# Nanobody variants against an Actinomycetes pyridoxamine 5'-phosphate oxidase domain protein

The target was a pyridoxamine 5'-phosphate oxidase N-terminal domain-containing protein from Actinomycetes.

Target sequence: MTGTDRARELLGRAPYVLLTTFRRDRTPVGTPVWVAPLGDGRIVLVTGATTGKVKRLRRDPQVLVAPCSARGRPHGRPVDARAVVLDEQDLPRVERALAAKYGWRFRAYGAVERLLERWGRPGHRVAVAVDVTG

Starting nanobody, numbered sequentially along the chain: QVQLVESGGALVQPGGSLRLSCAASGRSISDSPMRWYRQAPGKEREWVAYIPGSGSTPLYEDSVKGRFTISRDDARNTVYLQMNSLKPEDTAVYYCAALVYDNGRVEDYWGQGTQVTVSS

Predicted structure:
């Protein structure tokens, strides 16, 4: 098992991953996220389409990832990765992977988001795939 | 506990070249993402170049692409900025910065800078 394969396995099992995206001036911005393994060596997440992390990674797909606490304290050295927003048709597959890992917590989170949408807040979600590169 | 020391700044004519060095001490910067910034008098500090910890493809600010090259020598615990085809607008204090994982935290360390002056 390569060092990169070990990192992929650890990240896929971690309850939270610190996803560090970069502003245009390369200022790092860390956000704890839920991730799931996709089965092809990548890890995936779902997040709001209009969030800052999505805007940043569309501009610059180079990111850092590390396992972390719920509050974002890293549990290891961040590693290099590339993040890409997946096509809308991939979203159900990614949601199933997250539901498989997080169970009722992911389903409950989804229920809250749907309730907020009914209150007039737009809730477009995107799937993001993260491939560890280094 | 990481100290970064930039060196190699000098006065140079337009069209000239310089190589800046950023030597790290206290801890290894192997696997740490490294960046160069610059700050001209009266201006905000701006990003210049970035090299990932993995050594994959570096990134550059548009105005320096093709002229500047960032590189690393992990055995010497040093990062370099090769600056070619220098222009007066490149005049600035140049800083290096490292994102280092230390004791359960990611810390951003900065050097004190080295002066580059490009004048005709």
């Amino acid at each position: 098992m390569t060092g990169t394969d070990r990192a992929r396995e650890l990240l896929g099992r971690a309850p939270y991953v610190l996803l560090t995206t970069f502003r245009r001036d390369r200022t790092p911005v860390g956000t704890p996220v839920w991730v799931a393994p996709l089965g092809d060596g990548r890890i995936v997440l779902v997040t709001g389409a209009t969030t800052g992390k999505v805007k940043r990674l569309r501009r610059d797909p180079q990111v850092l990832v590390a396992p972390c606490s719920a509050r974002g304290r890293p549990h290891g050295r961040p590693v290099d990765a590339r993040a890409v927003v997946l096509d809308e048709q991939d979203l159900p597959r990614v949601e199933r992977a997250l539901a498989a890992k997080y169970g009722w917590r992911f389903r409950a989170y989804g229920a809250v988001e749907r309730l907020l949408e009914r209150w007039g807040r737009p809730g477009h979600r995107v799937a993001v795939a993260v491939d560890v590169t280094g | 506990q990481v100290q970064l020391v930039e060196s190699g700044g000098a006065l140079v004519q337009p069209g000239g070249s310089l190589r800046l060095s950023c030597a790290a001490s206290g801890r290894s910067i192997s696997d740490s993402p490294m960046r160069w910034y610059r700050q001209a008098p009266g201006k905000e500090r701006e990003w210049v170049a970035y090299i990932p910890g993995s050594g994959s493809t570096p990134l550059y600010e548009d105005s320096v692409k093709g002229r500047f090259t960032i590189s690393r020598d992990d055995a010497r615990n040093t990062v370099y900025l090769q600056m070619n085809s220098l222009k007066p607008e490149d005049t600035a204090v140049y800083y290096c910065a490292a994102l280092v994982y230390d004791n359960g935290r990611v810390e951003d360390y900065w050097g004190q800078g080295t002066q580059v002056t490009v004048s005709s």

All structures and outcomes here came from computational prediction, and none was confirmed by experiment.

## The three CDR loops

The first mutant, S32W+S54R, put large side chains in place of serines in the nanobody's CDR1 and CDR2. The starting design had no reliable placement on the target, so neither serine had known partners. The mutant scored below the start and was dropped. Its placement was also uncertain, leaving no contacts to explain the result.

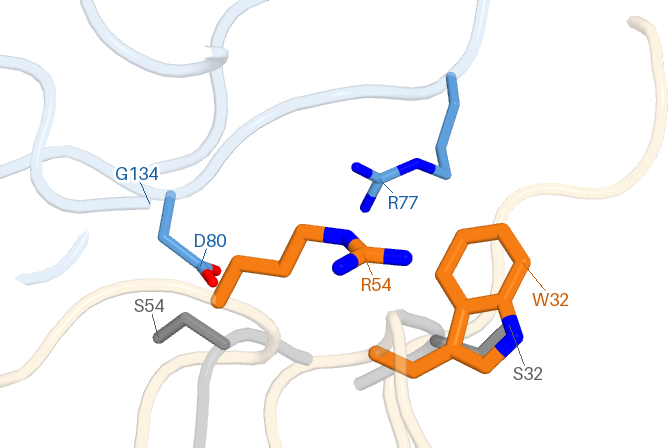
S32W+S54R is shown with target R77, D80 and G134, with old side chains in gray, new ones in orange and target residues in blue. Each close-up shows one of several predicted models, with close polar atoms joined by dashes; the discussion ignores those that don't recur across predictions.

R35K+Y101R exchanged one positive residue for another in CDR1 and replaced an aromatic ring with a positive side chain in CDR3, again at positions without assignable contacts. The modelled interaction got weaker, so the start remained the working design. The model still could not settle on a pose, and the effects of the two mutations could not be separated.

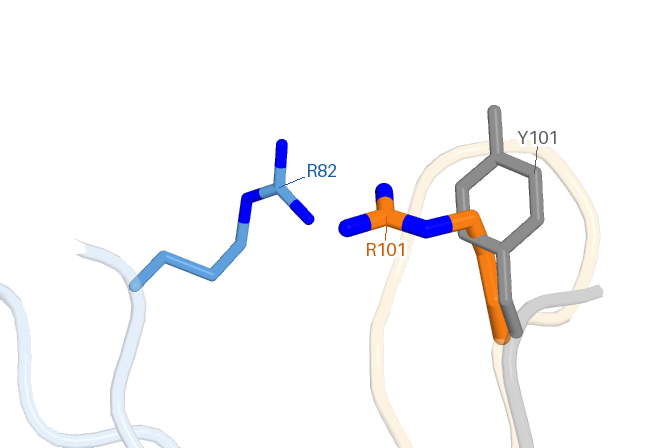
Y101R is shown with target R82, with the old binder laid onto the new pose.

D31Y replaced a CDR1 aspartate, whose partners were likewise unknown, with tyrosine. This mutant scored above the start and became the working design. The nanobody now had a defined pose, with its Y31 lying against target R77. An aromatic ring offers a broad surface to an arginine side chain, which may have suited this spot better than the small, strongly hydrated aspartate, despite that residue's complementary charge.

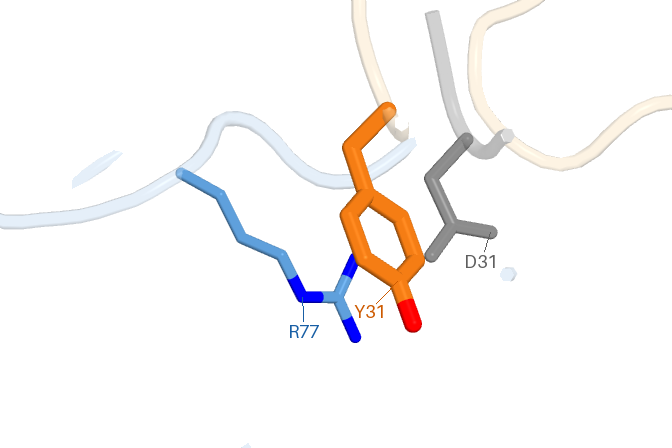
D31Y is shown with target R77.

## CDR3 and the target surface beneath it

In CDR3, V106Y enlarged a valine that had rested against target P74. The modelled interaction became much stronger, and the mutation was carried forward. Y106 kept the P74 contact, reached target L18, R77 and P78, and hydrogen-bonded to the backbone of target G76. Nearby, nanobody P33 came against target P78, while nanobody Y101 left P78 and gained a hydrogen bond to the P74 backbone. Tyrosine probably fitted because this patch offered both nonpolar surface for a ring and exposed backbone for a polar partner, and valine was too short to span it.

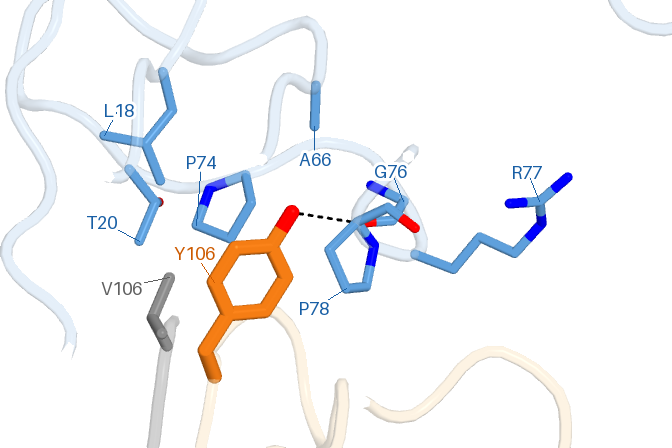
V106Y is shown among target L18, P74, G76, R77 and P78.

L99F+E107T altered both flanks of CDR3. L99 had touched target P28, whereas E107 had no consistent partner on the target. The pair scored above the working design, and both mutations were kept. F99 retained P28 and added target L64, suggesting that the larger ring covered more of the nonpolar strand surface. Nanobody R105 also ceased to sit close to target R73, which may have eased repulsion between their positive charges. T107 made no lasting contact, but it could have influenced the loop's shape, so the gain belonged to the pair.

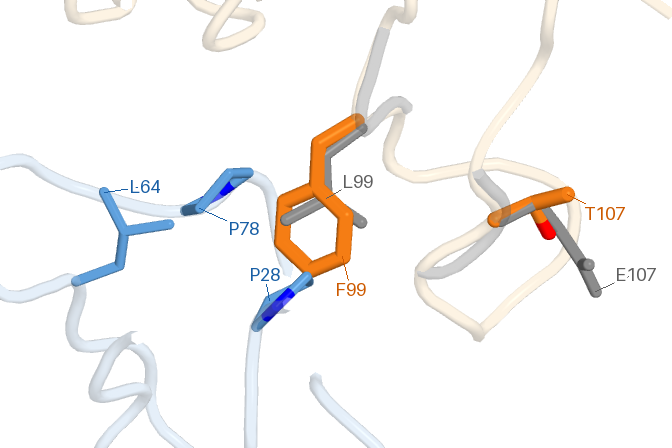
L99F+E107T is shown with target P28, L64 and P78.

## The CDR3 tip and positions in CDR1 and CDR2

L59H+G104A changed a CDR2 leucine that lay against target Q62 and a CDR3 glycine whose backbone hydrogen-bonded to target R73. The result was a weaker modelled interaction, and neither mutation was kept. H59 still touched Q62, and A104 rested on R73 without the hydrogen bond. Elsewhere, nanobody R35 lost its packing against target R26, and nanobody T57 lost its backbone hydrogen bond to Q62. These scattered losses suggested a shift in how the nanobody sat, which either mutation could have caused.

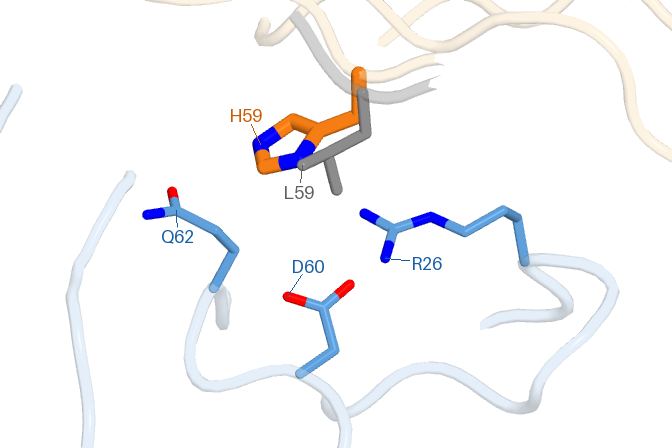
L59H is shown with target R26, D60 and Q62.

P33W+G104E replaced the same glycine, with its backbone bond to target R73, along with a CDR1 proline that sat against target L64. This mutant scored far below the working design and was discarded. Locally it looked attractive: W33 touched target L64, P78 and D80 and hydrogen-bonded to D80, while E104 formed a salt bridge with R73. However, nanobody R35 lost its hydrogen bond to the target R26 backbone, nanobody Y50 left target F22, and the backbone of nanobody G53 no longer bonded to D80. The bulky tryptophan may have wedged the surfaces apart, although it was never tested alone. New contacts at the mutated sites had to be weighed against those lost across the interface.

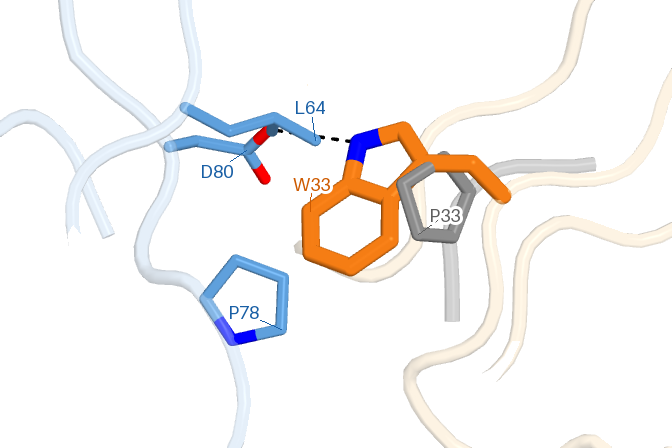
P33W is shown with target L64, P78 and D80.

N103D placed a negative charge at the CDR3 tip, where the asparagine had only grazed target R73. The score hardly moved, and the working design kept N103. D103 found no stable partner, and the backbone bond from nanobody G104 to R73 disappeared, which suggested that this bond contributed little.

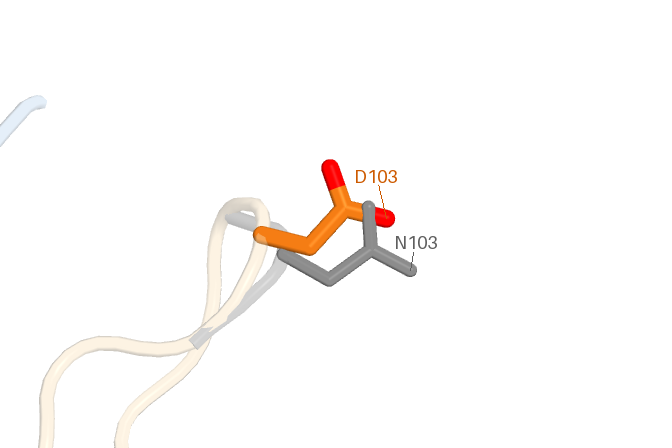
N103D is shown with no target residue close enough to be drawn.

Y31F removed the hydroxyl from the CDR1 tyrosine lying against target R77. The modelled interaction was essentially unchanged, and Y31 stayed. F31 met the same arginine, so the earlier benefit of D31Y probably came from gaining a ring, or losing the aspartate, with little help from the hydroxyl. Nanobody R35 lost its packing against target R26 at no evident cost.

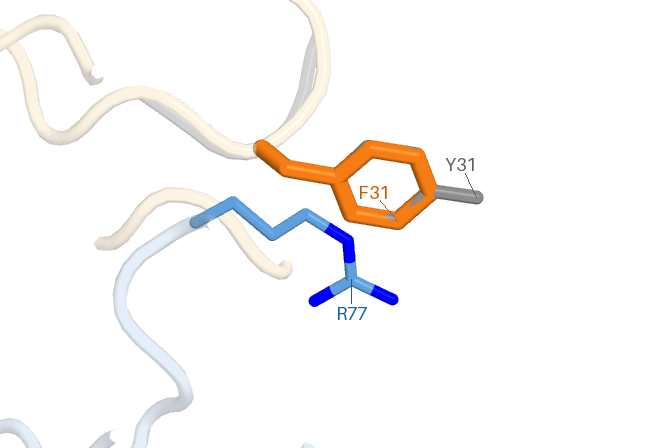
Y31F is shown with target R77.

G104D changed only the CDR3 glycine whose backbone bonded to target R73. It scored about level with the working design and was not adopted. D104 leaned against R73 without forming a salt bridge, and nanobody Y101 lost its hydrogen bond to the target P74 backbone. Position 104 could evidently accept a side chain, even an acidic one. That made L59H and P33W the likelier causes of the earlier declines, though alanine and glutamate need not have behaved like aspartate.

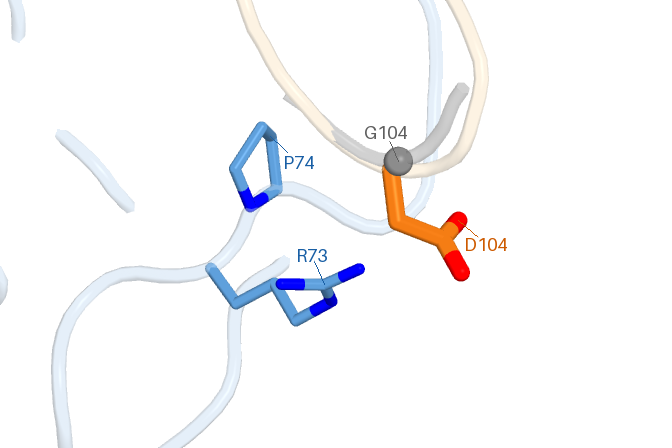
G104D is shown with target R73 and P74.

## Side chains facing the target backbone

Y106V put valine back in CDR3, in place of the tyrosine that touched target L18, P74, R77 and P78 and bonded to the G76 backbone. The modelled interaction weakened sharply, so Y106 was retained. The mutant could no longer be placed reliably, even with Y31 and F99 present. This agreed with the large gain from the opposite mutation and supported a role for Y106 as an anchor.

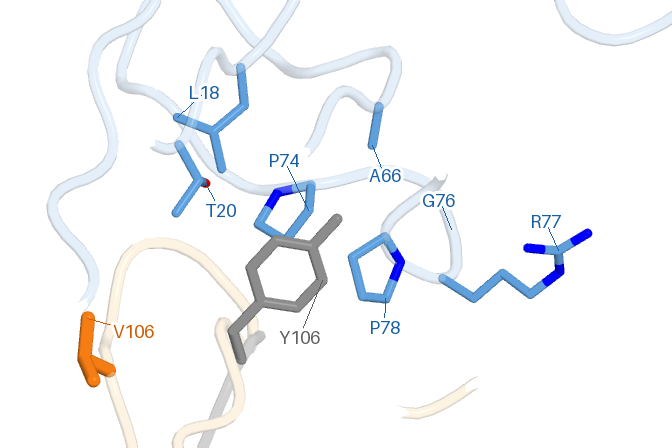
Y106V is shown with target L18, P74, G76, R77 and P78, with the mutant laid onto the working design's pose.

Y101K replaced another CDR3 tyrosine, which lay along target P74, G76 and R77 and hydrogen-bonded to the backbones of P74 and G76. The lysine mutant scored far below the working design and was set aside. It had no dependable pose from which to read contacts. A flexible lysine probably could not reproduce the ring's fit, and its charge may have been unwelcome beside a target loop bearing R73 and R77. The earlier decline with R35K+Y101R was consistent with this reading.

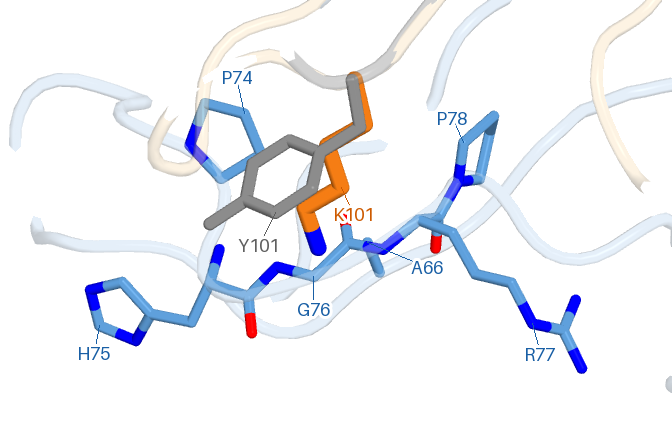
Y101K is shown with target P74, H75, G76, R77 and P78, with the mutant laid onto the working design's pose.

In CDR1, R35N shortened an arginine that rested against target R26 and hydrogen-bonded to its backbone. A much weaker modelled interaction followed, and R35 stayed. The mutant's position on the target was uncertain, but asparagine was plausibly too short to reach that backbone. Because Y31F had lost the packing between these arginines without penalty, the hydrogen bond seemed the more important contact. Lysine, tried only alongside Y101R, also lacked arginine's branched hydrogen-bonding tip.

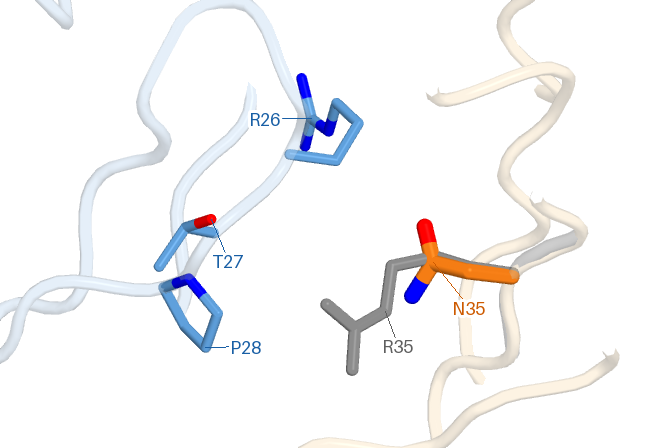
R35N is shown with target R26, T27 and P28, with the mutant laid onto the working design's pose.

## Loop positions beside target D80 and P74

G53D added an acidic side chain to a CDR2 glycine whose backbone hydrogen-bonded to target D80. The mutant scored far below the working design and was rejected. D53 sat close to the similarly charged D80, and the backbone bond was gone. Also lost were nanobody R35's packing against target R26, nanobody T57's bond to target Q62 and nanobody Y101's bond to target P74. Charge repulsion, perhaps combined with crowding, probably disturbed the fit of all three loops.

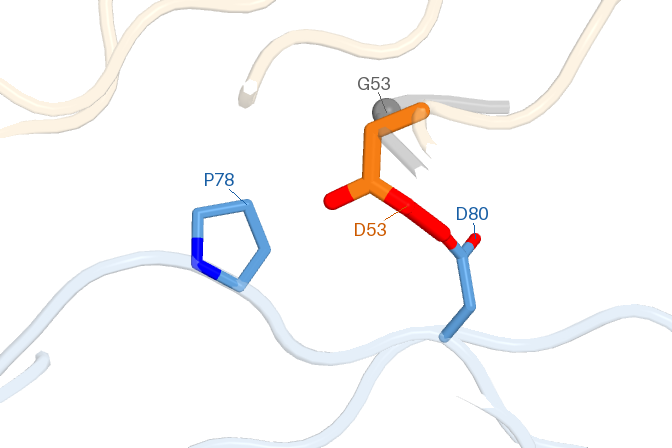
G53D is shown with target P78 and D80.

R105Y put an aromatic ring in place of a CDR3 arginine that only brushed target P74. The modelled interaction stayed about as strong, and the working design kept R105. Y105 made the same glancing contact, suggesting that a ring offered little where the side chain had so little target surface within reach.

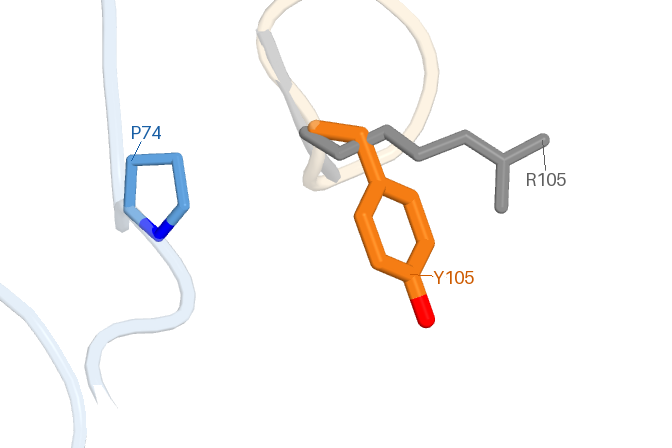
R105Y is shown with target P74.

## The interface as a whole

The best design of the series carried D31Y+L99F+V106Y+E107T. It scored far above the start and had a confidently predicted interface.

Final nanobody sequence: QVQLVESGGALVQPGGSLRLSCAASGRSISYSPMRWYRQAPGKEREWVAYIPGSGSTPLYEDSVKGRFTISRDDARNTVYLQMNSLKPEDTAVYYCAAFVYDNGRYTDYWGQGTQVTVSS

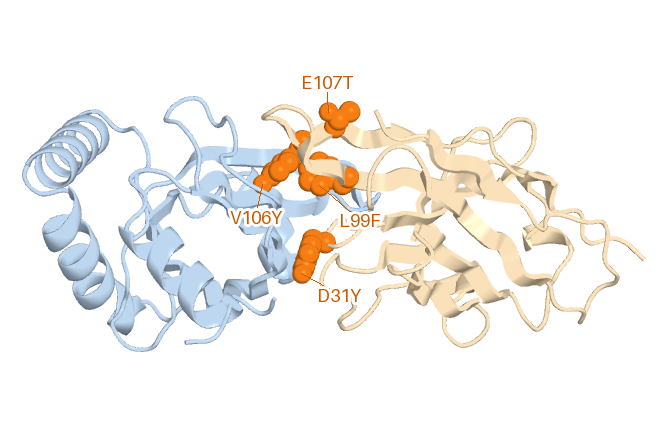
The whole complex is shown with the target in pale blue, the nanobody in pale orange and the side chains of D31Y+L99F+V106Y+E107T as orange spheres.

Above all, the predictions favored tyrosines at nanobody positions 101 and 106, combining ring packing with hydrogen bonds to the backbone of the target loop from P74 to P78. They also favored arginine at nanobody position 35, reaching the backbone of target R26, and glycine at 53, beside target D80. Either tyrosine or phenylalanine served at nanobody position 31 against target R77, while F99, over target P28 and L64, was favored together with T107. Nanobody Y37, W47, Y50, S54 and T57 supplied further contacts whose individual value was untested, and positions 103 to 105 tolerated the single mutations tried without improving.

The changes to avoid, by these predictions, were valine at nanobody position 106, a positive side chain at 101, a short one at 35 and a negative one at 53. Tryptophan at 33 and histidine at 59 were also suspect, though each was tried only in a pair. In general, the predictions favored added bulk where it reached more target surface while leaving the surrounding hydrogen bonds intact.